# Reading a minibinder's interface with Gpx1, mutation by mutation

The target is the hydroperoxy fatty acid reductase Gpx1: MTAQANNTIYGFSANALDGSPVALRDFEGKVLLIVNTASQCGFTPQYQGLQALYNRFGDRGFTVLGFPCNQFGQQEPGGSGEIKNFCETRYGVTFPLFEKVEVNGPNAHPLFKFLTAASPGMAIPFLGGAEDIKWNFTKFLVDRQGKVVKRYGSIAKPDEIAADIEKLL

The starting design is a 70-residue minibinder: MKKTKKEIVKEIIEKFRQAEDKDLDEAIIKILEEYPDLTDEQKEALFLVYIGANPSPDKEIERVLKLFDQ

Structure prediction before any mutation:
């Protein structure tokens, strides 16, 4: 166990979209943008910008990790096969995608419980506390040591994050 | 003359009310892009308050104004 395991994402695992388990420690040394996603959302065109970040920075130790989630507006109702097909054919996604998860509530994936505690967002009185994810395409920037650096809300476009990624590379 | 923060919020909410219900989140996002002087946090607050509190727009307007006073 590394000295960083308690304060980093590297103690967690998640299932890839094909169902295979992935240890997040496999991404050690990379800058990561971890995003809860949806296929039927007004922000879904952000997949294009996320892919552009991956294309731009991938050779320099960066990736996006996409986590489909149906908790906001029920805008991700399909299964893994439908999600894979949509992302590949409509937006040409080549960064890692994972099986659909919950990101808020008692059944939230442990990774997202960690991310939201480490980098709280805006408190909105009737949408939960500052830690809760509020909508699709919320983003968490993680440095090369697995530490959460920053959260971005749905409005923040992927190209606006590029400078922050570069500072960490 | 520059519009006040409250005048800008009221204008935006009126445009949200006129948006088609079919693709409400898409319409709201496009409207917010018309206001480049607003920060991402301000736009996020307007989006979340309106989309999360619909169908009670009168309460949403009051709540949004309170958020911009902070």
């Amino acid at each position: 166990m590394t000295a960083q395991a308690n304060n980093t994402i590297y103690g967690f695992s998640a299932n890839a979209l094909d169902g295979s388990p992935v240890a997040l420690r496999d991404f050690e040394g990379k800058v990561l943008l971890i995003v809860n996603t949806a296929s039927q959302c007004g922000f879904t065109p952000q997949y294009q910008g996320l892919q552009a970040l991956y294309n731009r920075f991938g050779d320099r130790g960066f990736t996006v990790l996409g986590f489909p989630c149906n908790q906001f507006g029920q805008q991700e109702p399909g299964g893994s096969g439908e999600i894979k097909n949509f992302c590949e054919t409509r937006y040409g996604v080549t960064f890692p995608l994972f099986e659909k998860v919950e990101v808020n509530g008692p059944n939230a994936h442990p990774l997202f419980k960690f991310l939201t505690a480490a980098s709280p967002g805006m408190a909105i009185p009737f949408l939960g506390g500052a830690e809760d994810i509020k909508w699709n395409f919320t983003k968490f920037l993680v440095d090369r040591q697995g530490k959460v650096v920053k959260r971005y809300g749905s409005i923040a476009k992927p190209d606006e994050i590029a400078a922050d990624i570069e500072k960490l590379l | 003359m520059k519009k006040t923060k409250k005048e800008i919020v009221k204008e935006i909410i009126e445009k949200f009310r006129q948006a088609e219900d079919k693709d409400l989140d898409e319409a709201i996002i496009k409207i917010l892009e018309e206001y480049p002087d607003l920060t991402d946090e301000q736009k996020e607050a307007l989006f979340l308050v309106y989309i999360g509190a619909n169908p009670s727009p009168d309460k949403e307007i009051e709540r949004v104004l309170k958020l911009f006073d902070q």

The site on Gpx1 is mostly loops. It includes a hydrophobic stretch from Met122 to Leu127, the aromatic residues Phe43 and Trp135, and a segment running from Gly153 to Glu160. The binder meets it mainly through helix 3, with help from helices 2 and 4.

All structures and outcomes here are computed rather than measured, with each effect inferred by comparing predicted interfaces. Each round mutates the template, meaning the best design so far, and is judged against it.

## Around the target's Ile155

The binder's Leu32 only grazes the target's Ile155. Is Leu32Phe likely to strengthen binding? No, it probably weakens it greatly. No reliable bound arrangement emerges, so contacts cannot explain the loss.

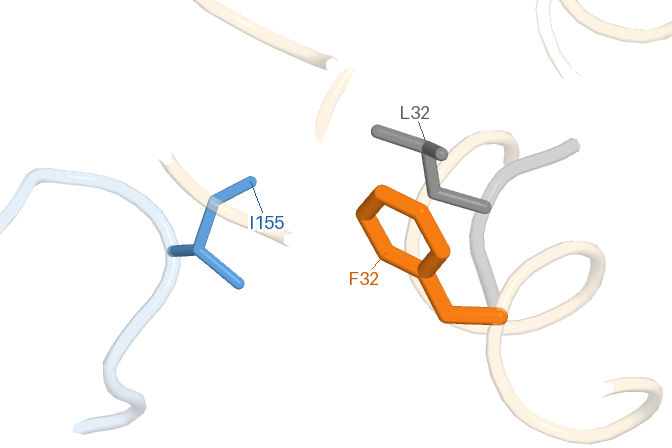
Leu32Phe beside Ile155, with the old side chain in gray, the new one in orange and target residues in blue. Throughout, dashed lines are the polar contacts of just the one model drawn; the text follows the consensus of the predictions, so the two can differ.

The binder's Asp25 hydrogen-bonds to the target's Gln75 and Gly42 backbone, and Glu44 to the backbone of Ser154 and Ile155. Leu32 and Glu33 brush the target's Ile155 and Lys157, respectively. Should we expect Asp25Glu + Leu32Ile + Glu33Asn + Glu44Arg to boost binding? No, expect a steep decline. The binder's placement becomes uncertain. Charge reversal at position 44 is one suspect among four changes.

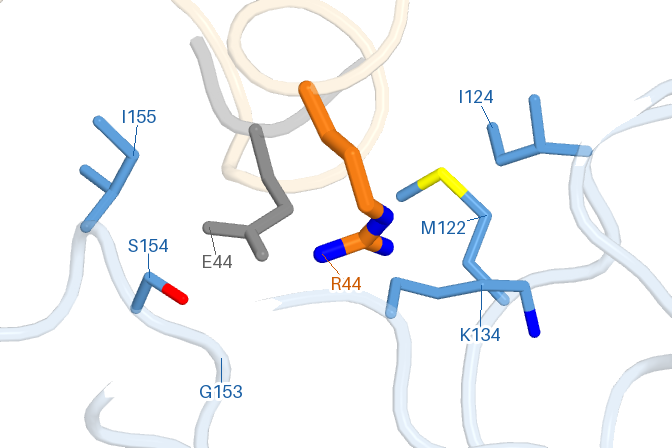
Glu44Arg, overlaid on the template's pose, near the target's Met122, Ser154 and Ile155.

The binder's Asp40 rests on the target's Ile155, near the similarly charged Glu160, while Gly52 hardly reaches Phe126 and Leu127. Does Asp40Asn + Gly52Leu make a worse binder than the template? No, it is predicted to bind better, and it becomes the template.

Asn40 keeps the Ile155 contact and hydrogen-bonds to Glu160. Leu52 settles against the target's Trp135, although the binder's Ala45 eases away from Met122. Relieving repulsion and filling a hydrophobic gap could both help, but this round cannot separate them.

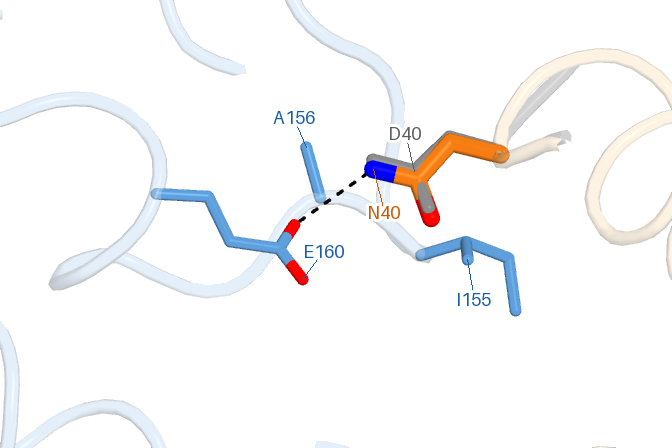
Asp40Asn beside the target's Ile155, Ala156 and Glu160.

The binder's Glu41 and Glu44 both touch the target's Met122, Arg63 leans on Phe126, and Leu67 skims Ala123 and Ile124. Is Glu41Arg + Glu44Ser + Arg63Gly + Leu67Met likely to tighten binding? No, it probably loosens it considerably. The complex cannot be modelled with confidence. Serine may be too short for Glu44's hydrogen bonds, though the other mutations could contribute.

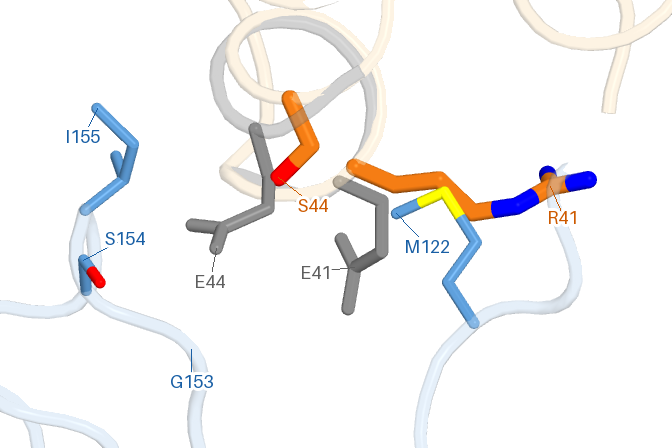
Glu44Ser and Glu41Arg, overlaid on the template's pose, near the target's Met122, Ser154 and Ile155.

Besides bonding to the target's backbone, Glu44 lies against Met122 and Gly153 through Ile155. Should we expect Glu44Gln alone to improve binding? No, expect a decline. Gln44 keeps the hydrogen bonds but loses Met122, which the binder's Ala45 picks up. A charged carboxylate may be a better partner for this backbone than a neutral amide of similar shape.

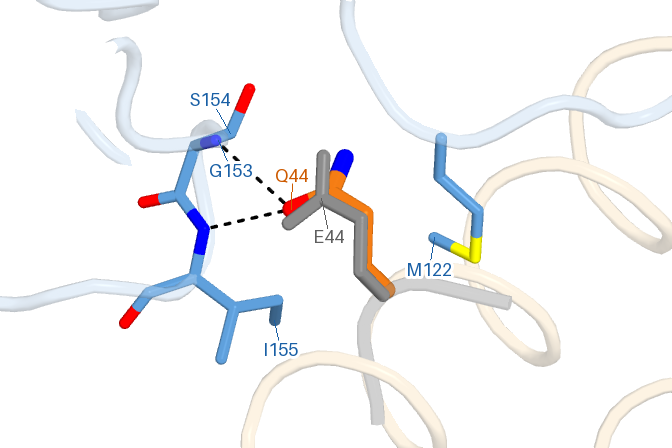
Glu44Gln against the target's Met122, Gly153, Ser154 and Ile155.

## Helix 3 and its neighbors

The binder's Lys43, Leu52 and Arg63 meet the target's Ile155, Trp135 and Phe126, respectively, and Ala45 lightly touches Met122 and Ile124. Is the design a worse binder after Lys43His + Ala45Gln + Leu52Lys + Arg63Gln? Yes, it is predicted to be far worse. It finds no convincing fit. A charge at position 52, in largely hydrophobic surroundings, is one possible cause.

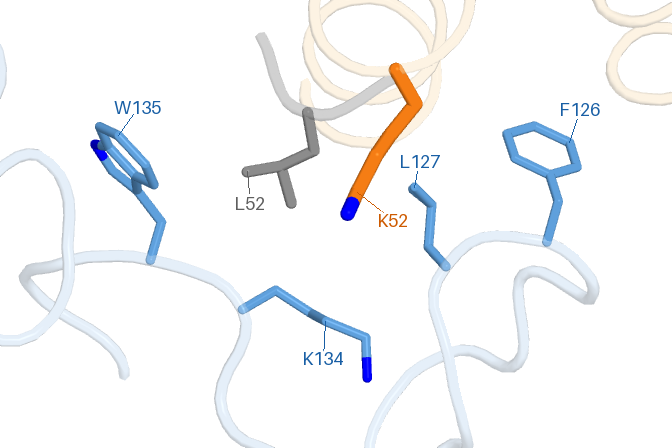
Leu52Lys, overlaid on the template's pose, among the target's Phe126, Leu127, Lys134 and Trp135.

The binder's Phe47 nestles against the target's Phe43 and Trp135, while Leu67 just reaches Ala123 and Ile124. Is Phe47Ile + Leu67Trp likely to strengthen binding? No, it probably weakens it sharply. With no dependable structure to inspect, either the lost ring at 47 or the added bulk at 67 could be responsible.

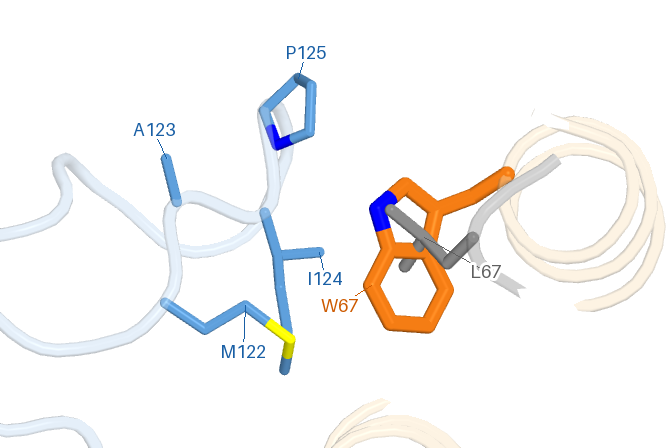
Leu67Trp beside the target's Met122, Ala123, Ile124 and Pro125.

The binder's Lys43 and Glu44 both rest on the target's Ile155. Should we expect a boost from Lys43Glu + Glu44Asp? No, expect a large drop in binding. The docking is uncertain. Aspartate keeps the charge at 44 but may fall short of the backbone, and an extra acid at 43 may also be unwelcome.

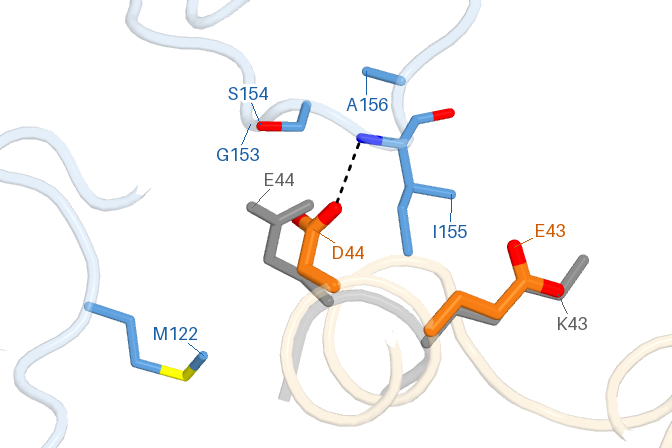
Glu44Asp and Lys43Glu near the target's Ser154, Ile155 and Ala156.

On the binder, Asp25 bonds to the target's Gly42 and Gln75, Glu41 touches Met122, Leu48 contacts Ile124 and Lys134, and Val49 meets Phe126. Does Asp25His + Glu41Leu + Leu48Phe + Val49Ile leave a worse binder? Yes, predicted binding is much worse. No trustworthy complex results. Larger side chains may crowd the target's loop, or Asp25's hydrogen bonds may be missed.

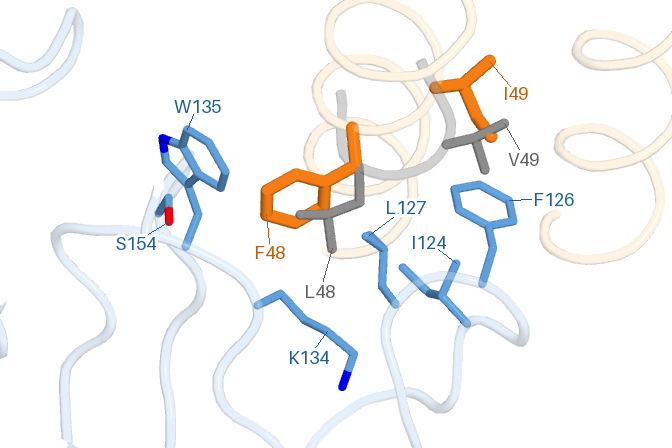
Leu48Phe and Val49Ile facing the target's Ile124, Phe126 and Lys134.

The binder's Leu32 sits at the fringe of the target's Ile155, whose backbone Glu44 holds. Is Leu32Ala + Glu44Ser likely to help binding? No, it probably hurts it badly. The binder's position is again unresolved. This fits a need for reach at 44, although trimming Leu32 could also disturb the binder's own packing.

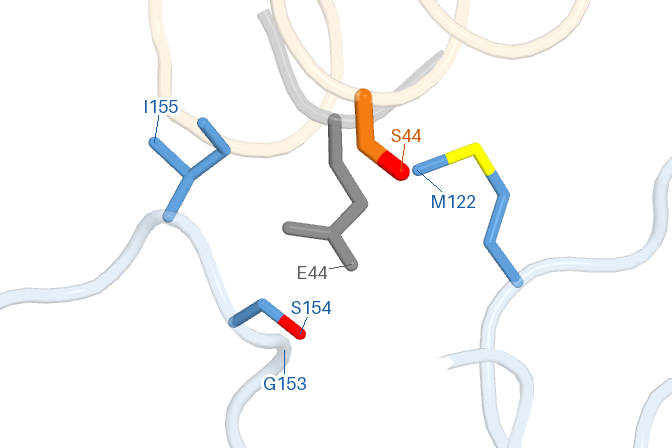
Glu44Ser, overlaid on the template's pose, near the target's Gly153, Ser154 and Ile155.

## From the target's Glu160 to Trp135

The binder's Asn40 touches the target's Ile155 and hydrogen-bonds to Glu160. Should we expect Asn40His to boost binding? No, expect it to fall. His40 keeps both interactions and adds Ala156, while the binder's Leu48 gains Trp135. These contacts do not explain the decline, a reminder that touching more of the target need not help.

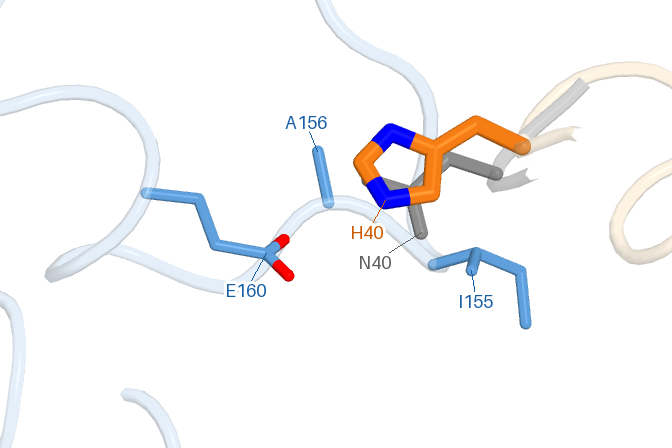
Asn40His beside the target's Ile155, Ala156 and Glu160.

The binder's Lys43 lies along the target's Ile155. Is the design a worse binder after Lys43Arg? No, it is predicted to bind about the same, and the template keeps lysine. Arg43 makes the same contact, suggesting that either long, positive side chain serves.

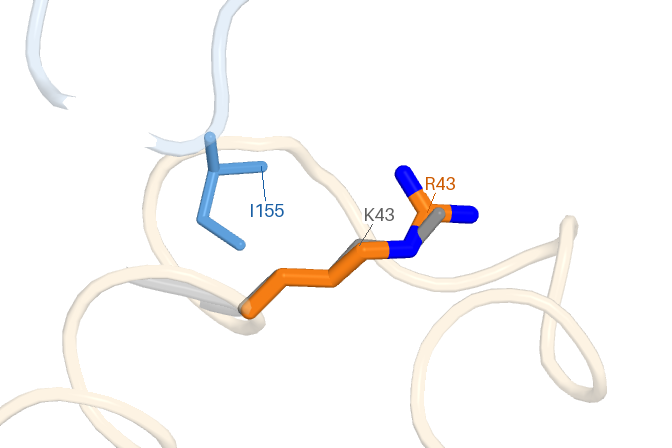
Lys43Arg against the target's Ile155.

With the binder's Lys43 on the target's Ile155 and Leu52 on Trp135, is Lys43Val + Leu52Val likely to strengthen binding? No, it probably weakens it a great deal.

Val43 has no stable target contact, and Val52 meets Phe126 and Leu127 in place of Trp135. The whole binder shifts: Asp25 loses its hydrogen bonds, while Asp23 and Leu24 move onto the target's Pro45 and Gly42. Valine may lack the reach needed at one or both positions.

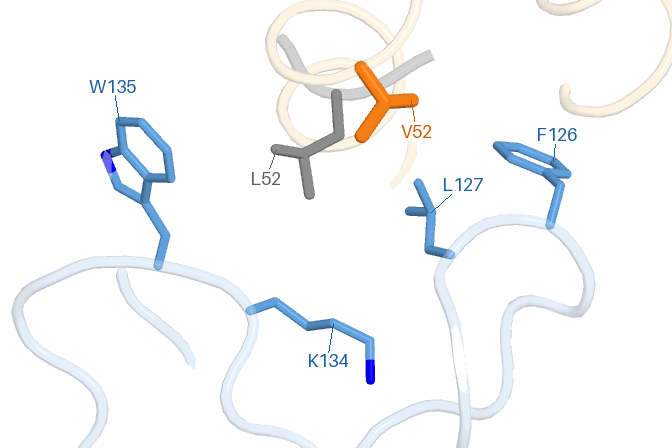
Leu52Val among the target's Phe126, Leu127, Lys134 and Trp135.

## The target's loop from Met122 to Leu127

The binder's Ala45 makes only glancing contact with the target's Met122 and Ile124. Should we expect Ala45Ile to boost binding? Yes, a boost is predicted, and the mutation joins the template. Ile45 now presses against Met122, so the gain plausibly comes from burying more of that flexible, nonpolar side chain.

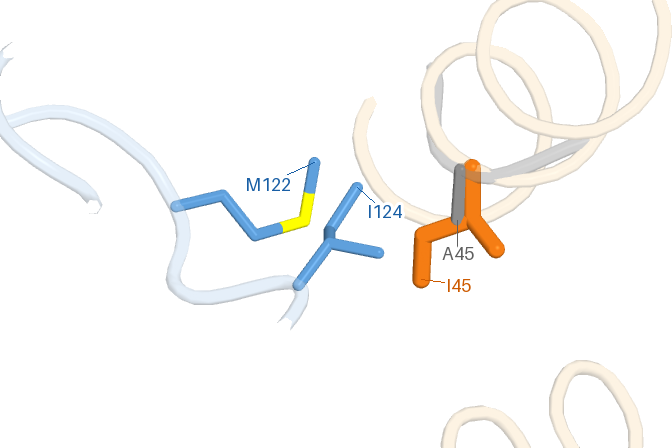
Ala45Ile beside the target's Met122 and Ile124.

The binder's Leu32 grazes the target's Ile155, Ile45 covers Met122, Leu48 meets Ile124 and Lys134, and Leu52 now touches Leu127, Lys134 and Trp135. Does Leu32Glu + Ile45Ala + Leu48Ile + Leu52Gly give a worse binder? Yes, it is predicted to bind far worse.

Glu32 forms a salt bridge with the target's Lys157 but sits near the negative Glu160. Ala45 and Ile48 still contact the loop, whereas Gly52 scarcely does. The binder shifts, and Asp25's hydrogen bonds break. Lost bulk at 45 and 52 probably contributes.

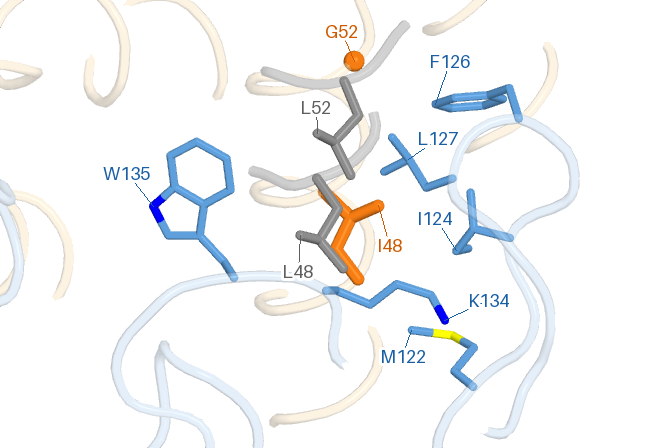
Leu48Ile and Leu52Gly near the target's Ile124, Leu127, Lys134 and Trp135.

The binder's Glu20 and Pro55 have no lasting target contact, while Glu60 brushes the target's Phe126 and Arg63 rests on it. Is Glu20Lys + Pro55Phe + Glu60Leu + Arg63Glu likely to strengthen binding? Yes, stronger binding is predicted, and all four mutations are kept.

Phe55 and Glu63 both contact Phe126, as does the binder's Leu67 now. Lys20 and Leu60 have no consistent partner on the target. Enclosing the Phe126 ring is a plausible explanation, though no single mutation can take the credit.

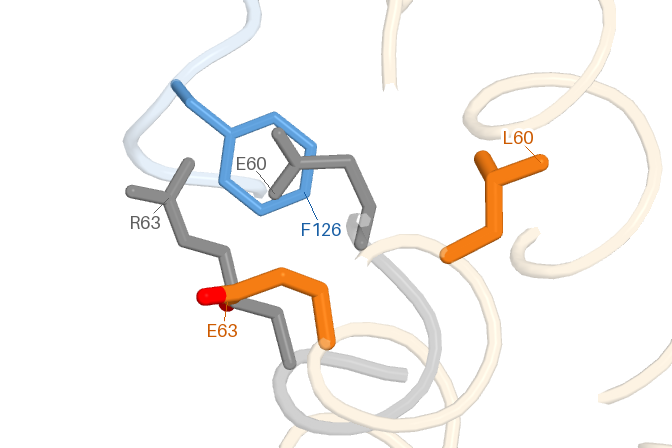
Arg63Glu and Glu60Leu around the target's Phe126.

## The whole interface

The best design carries Glu20Lys + Asp40Asn + Ala45Ile + Gly52Leu + Pro55Phe + Glu60Leu + Arg63Glu. It is predicted to bind far better than the start, and its interface is modelled with confidence.

Its sequence is: MKKTKKEIVKEIIEKFRQAKDKDLDEAIIKILEEYPDLTNEQKEILFLVYILANFSPDKLIEEVLKLFDQ

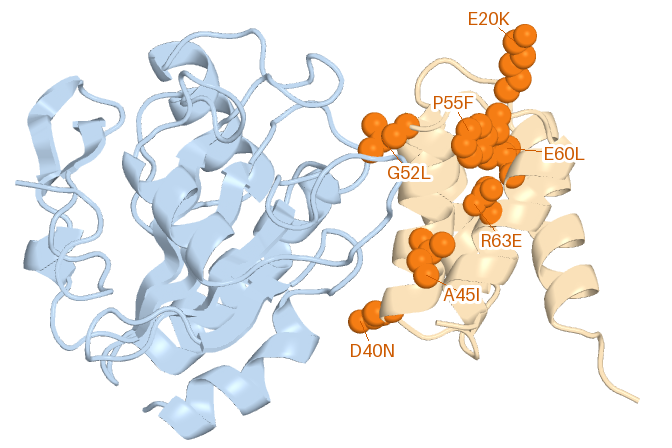
The final complex, with the target in pale blue, the binder in pale orange and side chains that differ from the start as orange spheres.

The predictions favor a hydrophobic face on the binder's helix 3. Ile45 meets the target's Met122, Leu48 meets Ile124, and Phe47, Ile51 and Leu52 gather on Trp135. The binder's Val49, Ala53, Phe55, Glu63 and Leu67 surround the target's Phe126.

They also favor well-placed polar residues on the binder: glutamate at 44 for the Ser154 and Ile155 backbone, neutral asparagine at 40 beside Glu160, and lysine or arginine at 43 along Ile155. Asp25 bonds to the target's Gly42 and Gln75 in both the starting and final designs.

They disfavor glutamine at 44, histidine at 40 and phenylalanine at 32, each tested alone. Combined mutations suggest, less firmly, avoiding short or positive residues at 44, small or charged ones at 52, and the loss of the ring at 47.